# Nanobody side chains against a bacterial NADPH-dependent oxidoreductase

The surface this nanobody covers on its target, a bacterial NADPH-dependent oxidoreductase, consists of the edge of a beta sheet, the helices flanking it and nearby loops. It presents a mix of charged side chains, hydrophobic ones and exposed backbone. Every complex described here is a computer model, and every outcome is predicted from those models rather than measured.

Target sequence: MTSSKLKIGVIYGSAREGRFGDVIGAWLLSRLEEHPDVTIEIIDPREMDTSVRHKSDTPSAIKLREVLGRSDGFIVLVPEYNRSYPAALKAALDLAYGEWQAKAVAFVSYGGVSGGLRAVEHLRQVFAELHTVSIRDGVSFPNAWQYREENGQFNPPAEAETALALMLDKLFWWTQALKAARAAQPYDKAA

Starting nanobody: EVQLVESGGGLVQPGGSLRLSCAASGFTIDRFEMSWVRQAPGKGLEWIGRIILDDDTNYNPSLKSLVTISRDNSKNTLYLQMNSLRAEDTATYYCARGLYTYAFAPPDNLGLLAYWGQGTTVTVSS

Backbone model:
């Protein structure tokens, strides 16, 4: 086991069948593969039983807390639904508390003309409650379907690649800093 | 560029044990879900098990008592230890890599395995 790698949880926001997030996600994950010091674990609410009342002892809730607990930081890949984020994402966020604390999160968003940025701003408030640092830099895709090529590949403009590189640079900085801080002094005891 | 090469197959007597190896190149095995899958002659693919982040493992319930999956990250090598082998364990054994660990996906979803080795054949026969 290599103990030097950052563990990043990539959280999908939509649970819809045929979601465009799979297209953007493939691009995002391919760019993350270029970072050998990072390991990725995908957290997909489509694959969770989130229709159950939010009980803390279900298999999905227990597994979620385990995965979040071992994550050093997060990327949330989220569409904008009705000026906000999808309900499936909120259901997943509500199944954990301590596992979010003193960790960084970055956003990759998509939607219509807003690029999902309204969903992102709503999520910043949620993560603030969870003691999670939402970082400034992110990537947004207004009208993201325009970048899907005939062969199904997502081919975003150079500006999005630059924004992703910056977002990842800052996310890894925050994630490493917070990981070191938690190792030096557990967050719940610092309060 | 991604390559998976299985080895260690061969003829083994019933009741015997065998350890298969899968040498990986082009990536480090601790970053991805790694799986073992087998195919008996004339049969479909059968998932054996997987190893994921932090060496957490999942096994096909019908094989769980017979197999152990492990890895050596310093050698970039995945292992399958098989014990108490029976004639029905005769198969070609494949090593496979997913893209990344999907925390909530069924562990036996072979459609998520993007890269496969060529396989190594195990024959259990007196």
């Amino acid at each position: 086991m290599t103990s030097s790698k950052l563990k990043i949880g990539v959280i999908y926001g939509s649970a819809r069948e045929g979601r465009f997030g799979d297209v953007i996600g493939a691009w995002l994950l391919s760019r993350l593969e270029e970072h050998p010091d990072v390991t990725i674990e995908i957290i997909d609410p489509r694959e969770m039983d989130t229709s159950v009342r939010h009980k803390s002892d279900t298999p999905s809730a227990i597994k979620l807390r385990e995965v979040l607990g071992r994550s050093d930081g997060f990327i949330v890949l989220v569409p904008e639904y009705n000026r906000s984020y999808p309900a499936a994402l909120k259901a997943a966020l509500d199944l954990a508390y301590g596992e979010w604390q003193a960790k960084a999160v970055a956003f990759v968003s998509y939607g219509g003309v807003s690029g999902g940025l309204r969903a992102v701003e709503h999520l910043r408030q949620v993560f603030a409650e969870l003691h999670t640092v939402s970082i400034r830099d992110g990537v947004s895709f207004p009208n993201a379907w325009q970048y899907r090529e005939e062969n199904g590949q997502f081919n975003p403009p150079a500006e999005a690649e630059t924004a992703l590189a910056l977002m990842l640079d800052k996310l890894f900085w925050w994630t490493q800093a917070l990981k070191a801080a938690r190792a030096a002094q557990p967050y719940d005891k610092a309060a | 560029e991604v390559q998976l090469v299985e080895s260690g197959g061969g003829l083994v007597q019933p009741g015997g044990s065998l350890r298969l190896s899968c040498a990986a190149s082009g990536f480090t095995i601790d970053r991805f879900e790694m799986s073992w899958v087998r195919q008996a002659p004339g049969k479909g693919l059968e998932w054996i098990g997987r190893i994921i982040l932090d060496d957490d493992t999942n096994y096909n319930p019908s094989l769980k008592s017979l197999v152990t999956i492990s890895r050596d990250n310093s050698k970039n090598t995945l292992y399958l230890q098989m014990n108490s082998l029976r004639a029905e364990d005769t198969a070609t054994y494949y090593c496979a890599r997913g893209l990344y660990t999907y925390a909530f996906a069924p562990p036996d979803n072979l459609g998520l395995l993007a890269y496969w080795g060529q396989g190594t054949t195990v024959t259990v026969s007196s």

Residues are numbered sequentially along each chain, without an antibody numbering scheme.

In the starting model, binder residues 100 to 104 of CDR3 lie along the target strand around I42 and reach the neighboring helices. CDR1 sits by target K5 and E33, and CDR2 by target K7 and T39. Each trial modifies the current lead, meaning the best design so far, and is compared with it.

## Trial 1: F32R and A105N

Together, F32R and A105N are predicted to destabilize the complex. In the current lead, F32 of CDR1 rests against target E33, while A105 of CDR3 only grazes target E47.

Arginine near a glutamate looks attractive, but target E33 already pairs with binder R97, so the change may sacrifice packing for a redundant charge. The variant has no reliable pose, and either change could be responsible. Neither is kept.

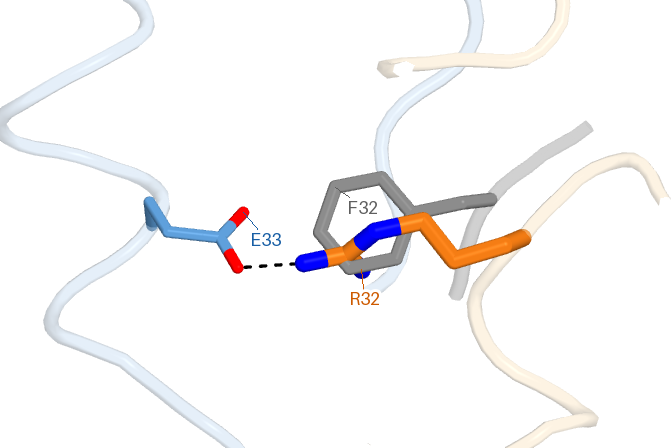
F32R beside target E33, with the old side chain in gray, the new one in orange and the target in blue. Dashes in these pictures mark polar contacts in a single prediction; the description keeps to bonds found in a majority of the models.

## Trial 2: R31H

R31H gives a poorer predicted binder. In CDR1, R31 lies against target K5, P36 and T39 and hydrogen bonds to the backbone of target L32, E33, H35 and V38.

Arginine suits a place where a helix runs into a loop, because its tip can donate hydrogen bonds to exposed carbonyls. The variant cannot be placed with confidence, but histidine is probably too short to do the same job. R31 stays.

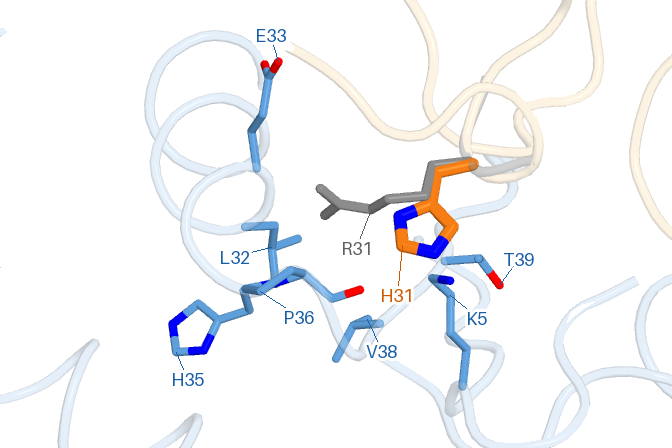
R31H laid onto the earlier design's pose, among target K5, L32, E33, H35, P36, V38 and T39.

## Trial 3: R97Y and T101D

Combining R97Y with T101D in CDR3 is predicted to destabilize the complex. Binder R97 forms a salt bridge with target E33, while binder T101 contacts target E41 and pairs its backbone with that of target I42.

Tyrosine cannot supply the positive charge, and aspartate would put an acid beside target E41. Both are plausible costs, though no dependable pose emerges to distinguish them. The starting design remains the current lead.

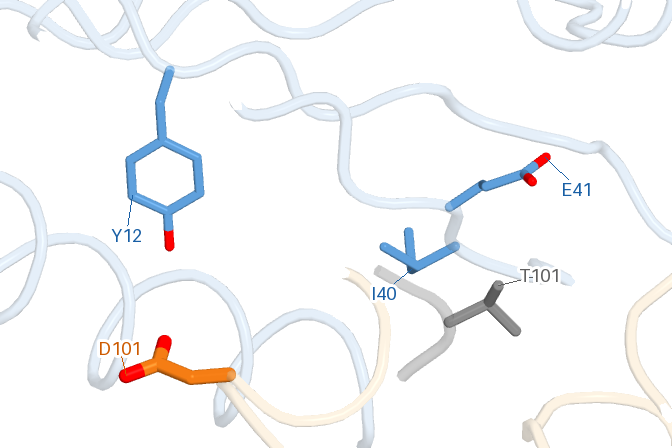
T101D laid onto the earlier design's pose, near target Y12, I40 and E41.

## Trial 4: D56E

D56E is predicted to stabilize the complex. D56 in CDR2 scarcely reaches target K63, whereas E56 forms salt bridges with K63 and R70 on the target helix.

The charge is the same, so the likely benefit is reach: an extra methylene brings the carboxylate within range of those basic side chains. D56E is carried forward.

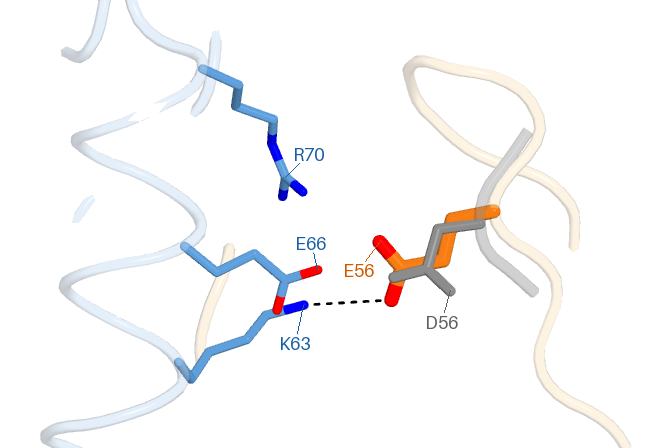
D56E with target K63, E66 and R70.

## Trial 5: T101P

With T101P, the nanobody is a far poorer predicted binder. Binder T101 sits against target E41 and shares a backbone hydrogen bond with target I42.

Proline has no amide hydrogen and restricts backbone angles, so it often fits badly along a sheet edge. Disrupted pairing is a reasonable inference, although the variant's placement is uncertain. T101 is retained.

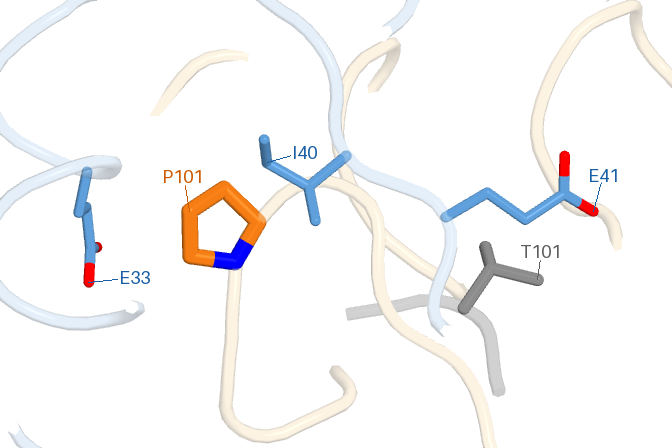
T101P laid onto the earlier design's pose, beside target E33, I40 and E41.

## Trial 6: R31Y and A103Y

The pair R31Y and A103Y is predicted to destabilize the complex severely. In the current lead, binder R31 hydrogen bonds to the target backbone at E33, H35 and V38. Binder A103 fits against target E41 and V67 and bonds to the backbone of target I42.

Like histidine, tyrosine cannot reproduce arginine's array of donors, and its ring may also be too bulky at position 103. With no trustworthy pose, the blame cannot be divided. Both changes are dropped.

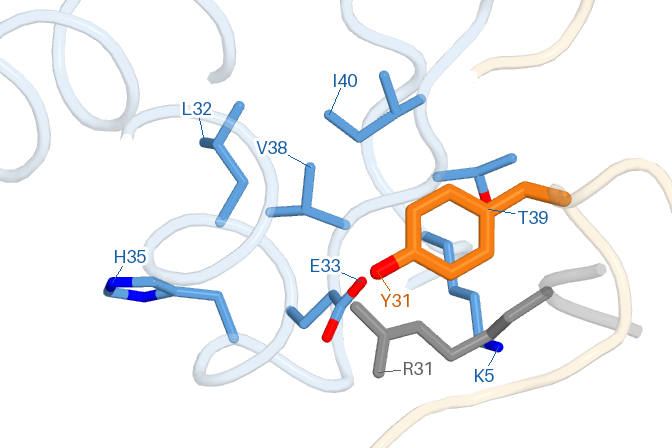
R31Y among target K5, L32, E33, H35, V38, T39 and I40.

## Trial 7: F104I

F104I alone yields a much poorer predicted binder. Binder F104 occupies a pocket formed by target I43, E47, M48, S60, K63 and L64.

Isoleucine is also hydrophobic, but it is smaller and branches close to the backbone. The variant finds no convincing pose, which suggests that the pocket needs the reach and broad face of a large ring. The current lead keeps F104.

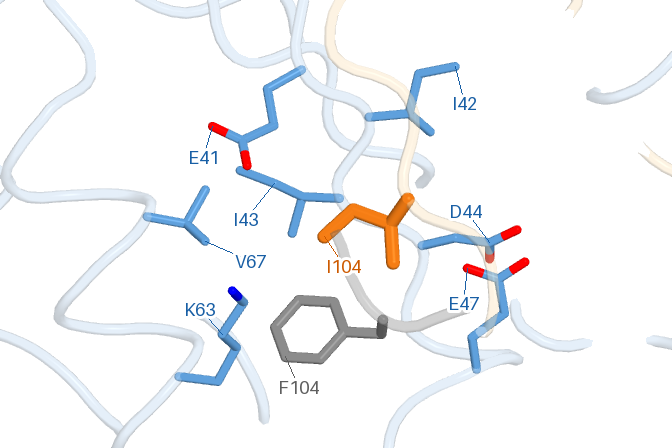
F104I laid onto the earlier design's pose, with target residues including I43, D44, E47, K63 and V67.

## Trial 8: Y102V and A105N

Making Y102V and A105N together is predicted to destabilize the complex greatly. Binder Y102 leans on target I42, and the backbone of binder A105 hydrogen bonds to target E47 in the current lead.

Valine may cover target I42 less well, or asparagine may alter the loop's shape, but the new contacts cannot be read reliably. A105N has now appeared in two unfavorable pairs without being tested alone, so its own effect is unknown. Neither change is adopted.

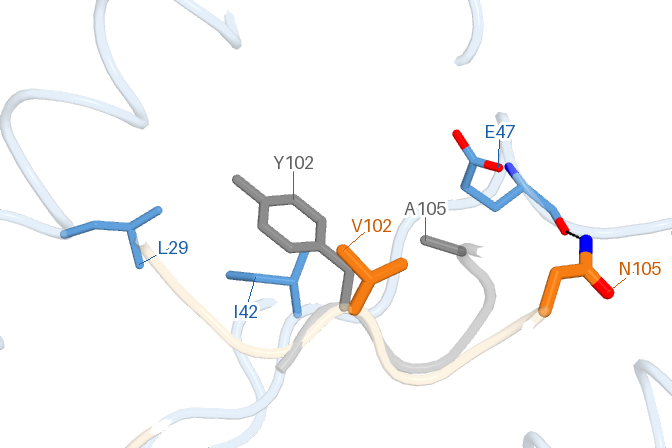
Y102V and A105N near target L29, I42 and E47.

## Trial 9: Y100Q and Y102F

The variant carrying Y100Q and Y102F is a far poorer predicted binder. Binder Y100 covers target L29, I40 and I42 and hydrogen bonds to the backbone of target L29 and E33. Binder Y102 also touches target I42.

Glutamine at position 100 would replace an aromatic ring with a polar amide over a hydrophobic patch. That looks more disruptive than losing a hydroxyl at position 102, but the changes are not separated and the pose is unresolved. The current lead stands.

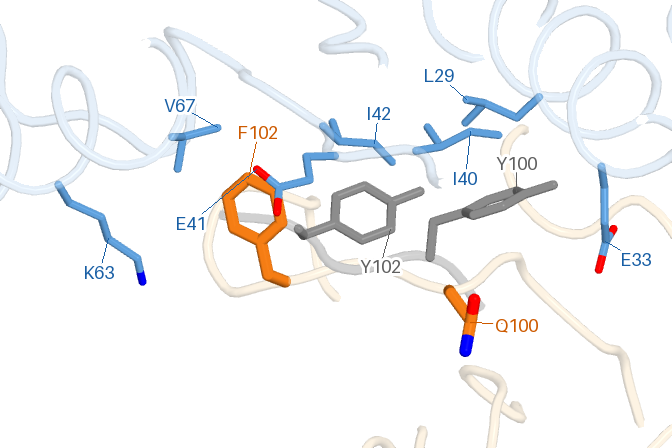
Y100Q and Y102F with target residues including L29, E33, I40 and I42.

## Trial 10: Y102N and A103L

Y102N plus A103L makes a better predicted binder. Binder N102 keeps tyrosine's contact with target I42 and adds a hydrogen bond to target E47. Binder L103 still meets target V67, but lacks alanine's contact with target E41 and its backbone bond to target I42.

Also lost are the salt bridge from binder E56 to target K63 and the bond from binder A105 to target E47. The new polar contact or the larger hydrophobic side chain may compensate, though the contacts do not fully explain the gain. Both changes enter the current lead.

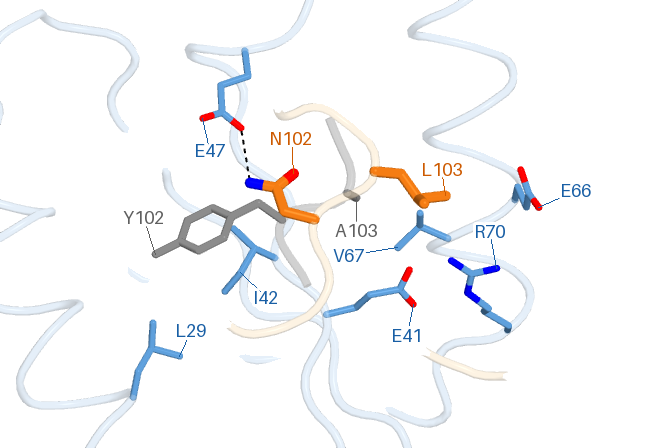
A103L and Y102N with target residues including E41, I42, E47 and V67.

## Trial 11: F104H

F104H is predicted to destabilize the complex sharply. In the current lead, binder F104 nestles among target E47, M48, K63 and L64, while the histidine variant has no well-defined pose.

Histidine keeps a flat ring, but a smaller and more polar one. Taken with F104I, this suggests that the pocket needs size and hydrophobic surface together. The change is discarded.

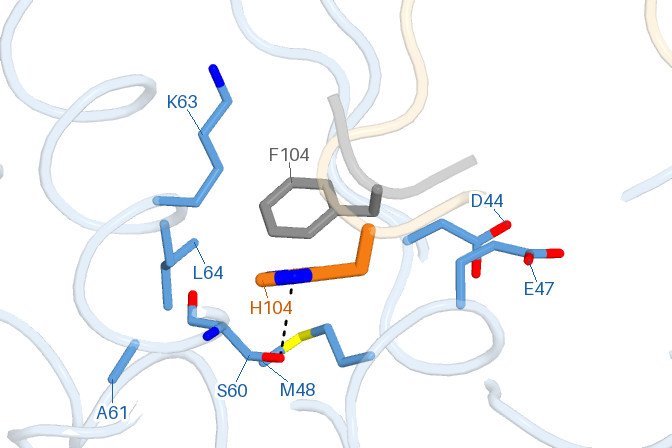
F104H among target D44, E47, M48, S60, A61, K63 and L64.

## Trial 12: E56Q and F104R

E56Q with F104R produces a much poorer predicted binder. Binder position 56 has no persistent target contact as either glutamate or glutamine. The nanobody adopts a different pose, in which R104 makes backbone hydrogen bonds with target N82 in place of phenylalanine's pocket contacts.

A charged side chain probably fits badly against target M48 and L64, even with target E47 nearby. That makes F104R the likelier cause, although it is not isolated here. Neither change is kept.

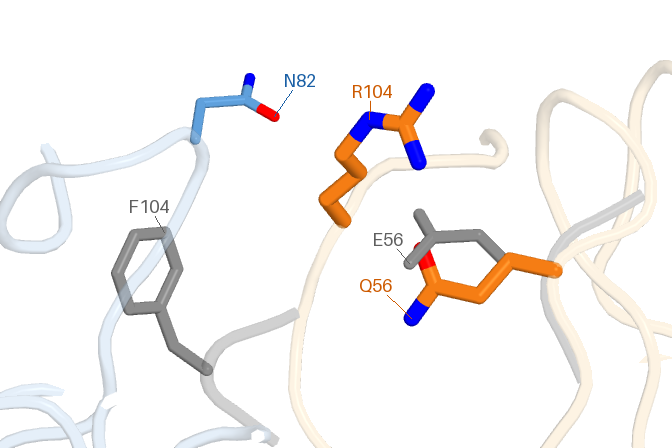
F104R and E56Q with target N82, the old binder laid onto the new pose.

## Trial 13: L103D

L103D is predicted to destabilize the complex by a wide margin. Binder L103 rests on target V67, and no reliable arrangement is found for the aspartate variant.

Aspartate would bring a charge onto that nonpolar contact, close to target E41. Since alanine and leucine are both accommodated, lost packing and the cost of burying a carboxylate are plausible explanations. L103 stays.

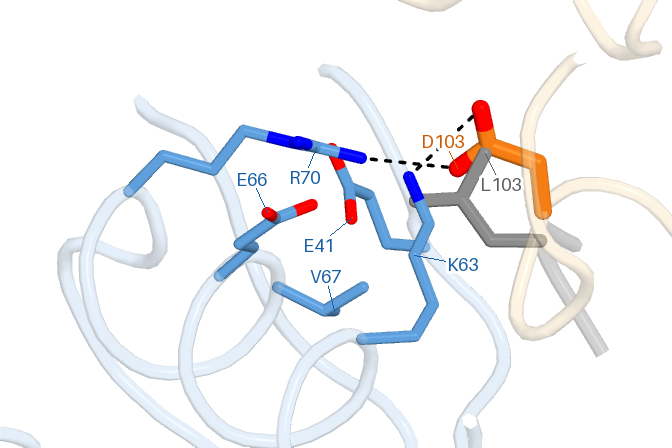
L103D near target E41, K63, E66, V67 and R70.

## Trial 14: Y100F and F104W

Together, Y100F and F104W are predicted to stabilize the complex. Binder F100 gives up tyrosine's hydrogen bonds but still covers target L29, I40 and I42, and it lies against target E33. Binder W104 retains the contacts with target E47, M48, K63 and L64 and extends to I43, S60 and V67. Binder L103 also gains contact with target K63.

The larger indole ring plausibly fills the pocket better, which fits the earlier results at position 104. The improvement still belongs to the pair, and both changes are carried forward.

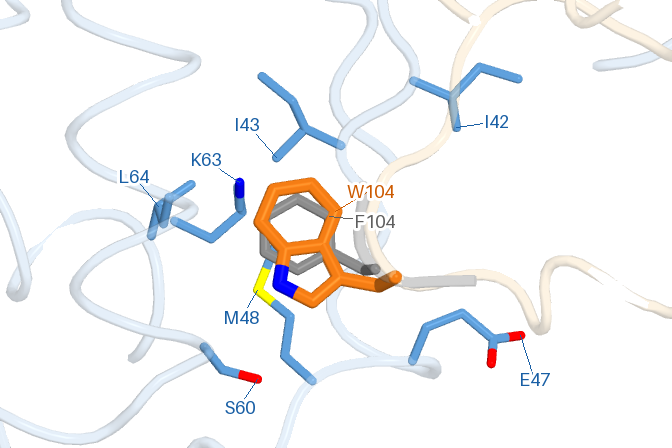
F104W among target I42, I43, E47, M48, S60, K63 and L64.

## Trial 15: T101N and N102Y

Introducing T101N and N102Y leaves a far poorer predicted binder. In the current lead, binder T101 contacts target E41 and pairs with the backbone of target I42, while binder N102 lies against that same isoleucine.

Threonine favors an extended backbone more than asparagine does, so the pairing may suffer. Tyrosine was accommodated at position 102 earlier, but may fit less well beside binder L103 and W104. The pose is too uncertain to settle this, and both changes are rejected.

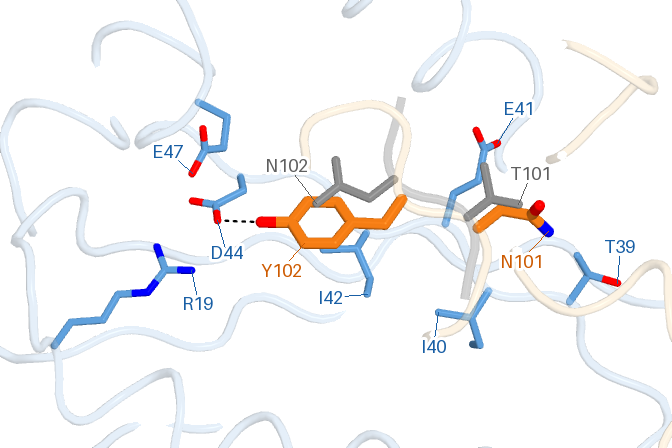
N102Y and T101N with target residues including I40, E41, I42, D44 and E47.

## Trial 16: T28S

T28S leaves the predicted stability of the complex essentially unchanged. T28 in CDR1 only brushes target K5, and S28 makes no lasting contact.

Removing a methyl group at the rim of the interface appears to matter little. The current lead keeps T28.

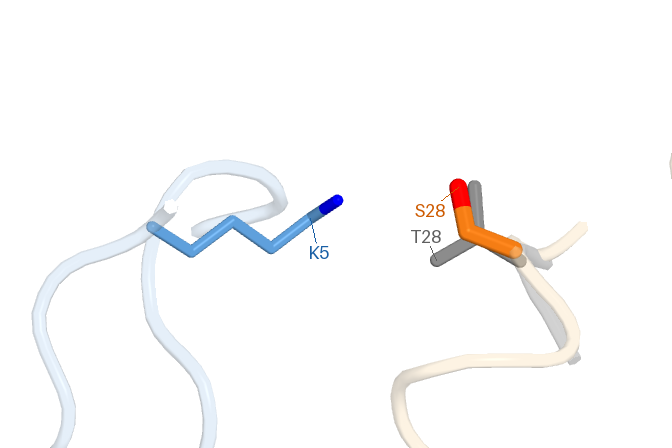
T28S beside target K5.

## The best design and what the target wants

The best design is the one from trial 14, carrying D56E, Y100F, Y102N, A103L and F104W. It is a far better predicted binder than the start, although confidence in its modeled interface is only moderate.

Final nanobody: EVQLVESGGGLVQPGGSLRLSCAASGFTIDRFEMSWVRQAPGKGLEWIGRIILDDETNYNPSLKSLVTISRDNSKNTLYLQMNSLRAEDTATYYCARGLFTNLWAPPDNLGLLAYWGQGTTVTVSS

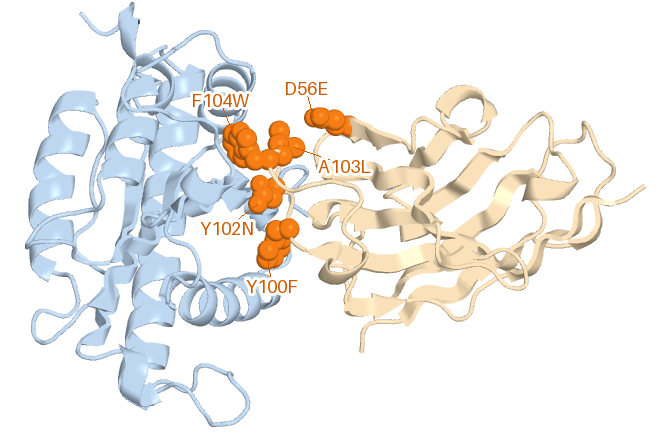
The whole final complex, with the target in pale blue, the binder in pale orange and side chains that differ from the start as orange spheres.

The predictions favor a CDR3 that pairs with the target's sheet edge and covers the hydrophobic patches beside it. That means a large, mostly nonpolar aromatic at binder position 104, in the pocket around target M48 and L64, and an aromatic at position 100 over target L29, I40 and I42, where the hydroxyl appears dispensable. Threonine at binder position 101 supplies the backbone pairing. Asparagine at 102 and leucine at 103 are favored as a pair, contacting target I42 and V67 respectively.

Around this core, the favored models keep binder R31 against the target backbone from L32 to V38, along with salt bridges from binder D30, D54 and R97 to target K5, K7 and E33 respectively. Glutamate at binder position 56 is predicted to help when introduced, but its salt bridges do not persist in the final model.

The predictions argue against histidine in place of binder R31, proline at 101, an acid at 103, and smaller or more polar side chains at 104. They also disfavor glutamine at 100, aspartate or asparagine at 101 and the loss of R97, though that evidence comes only from paired changes.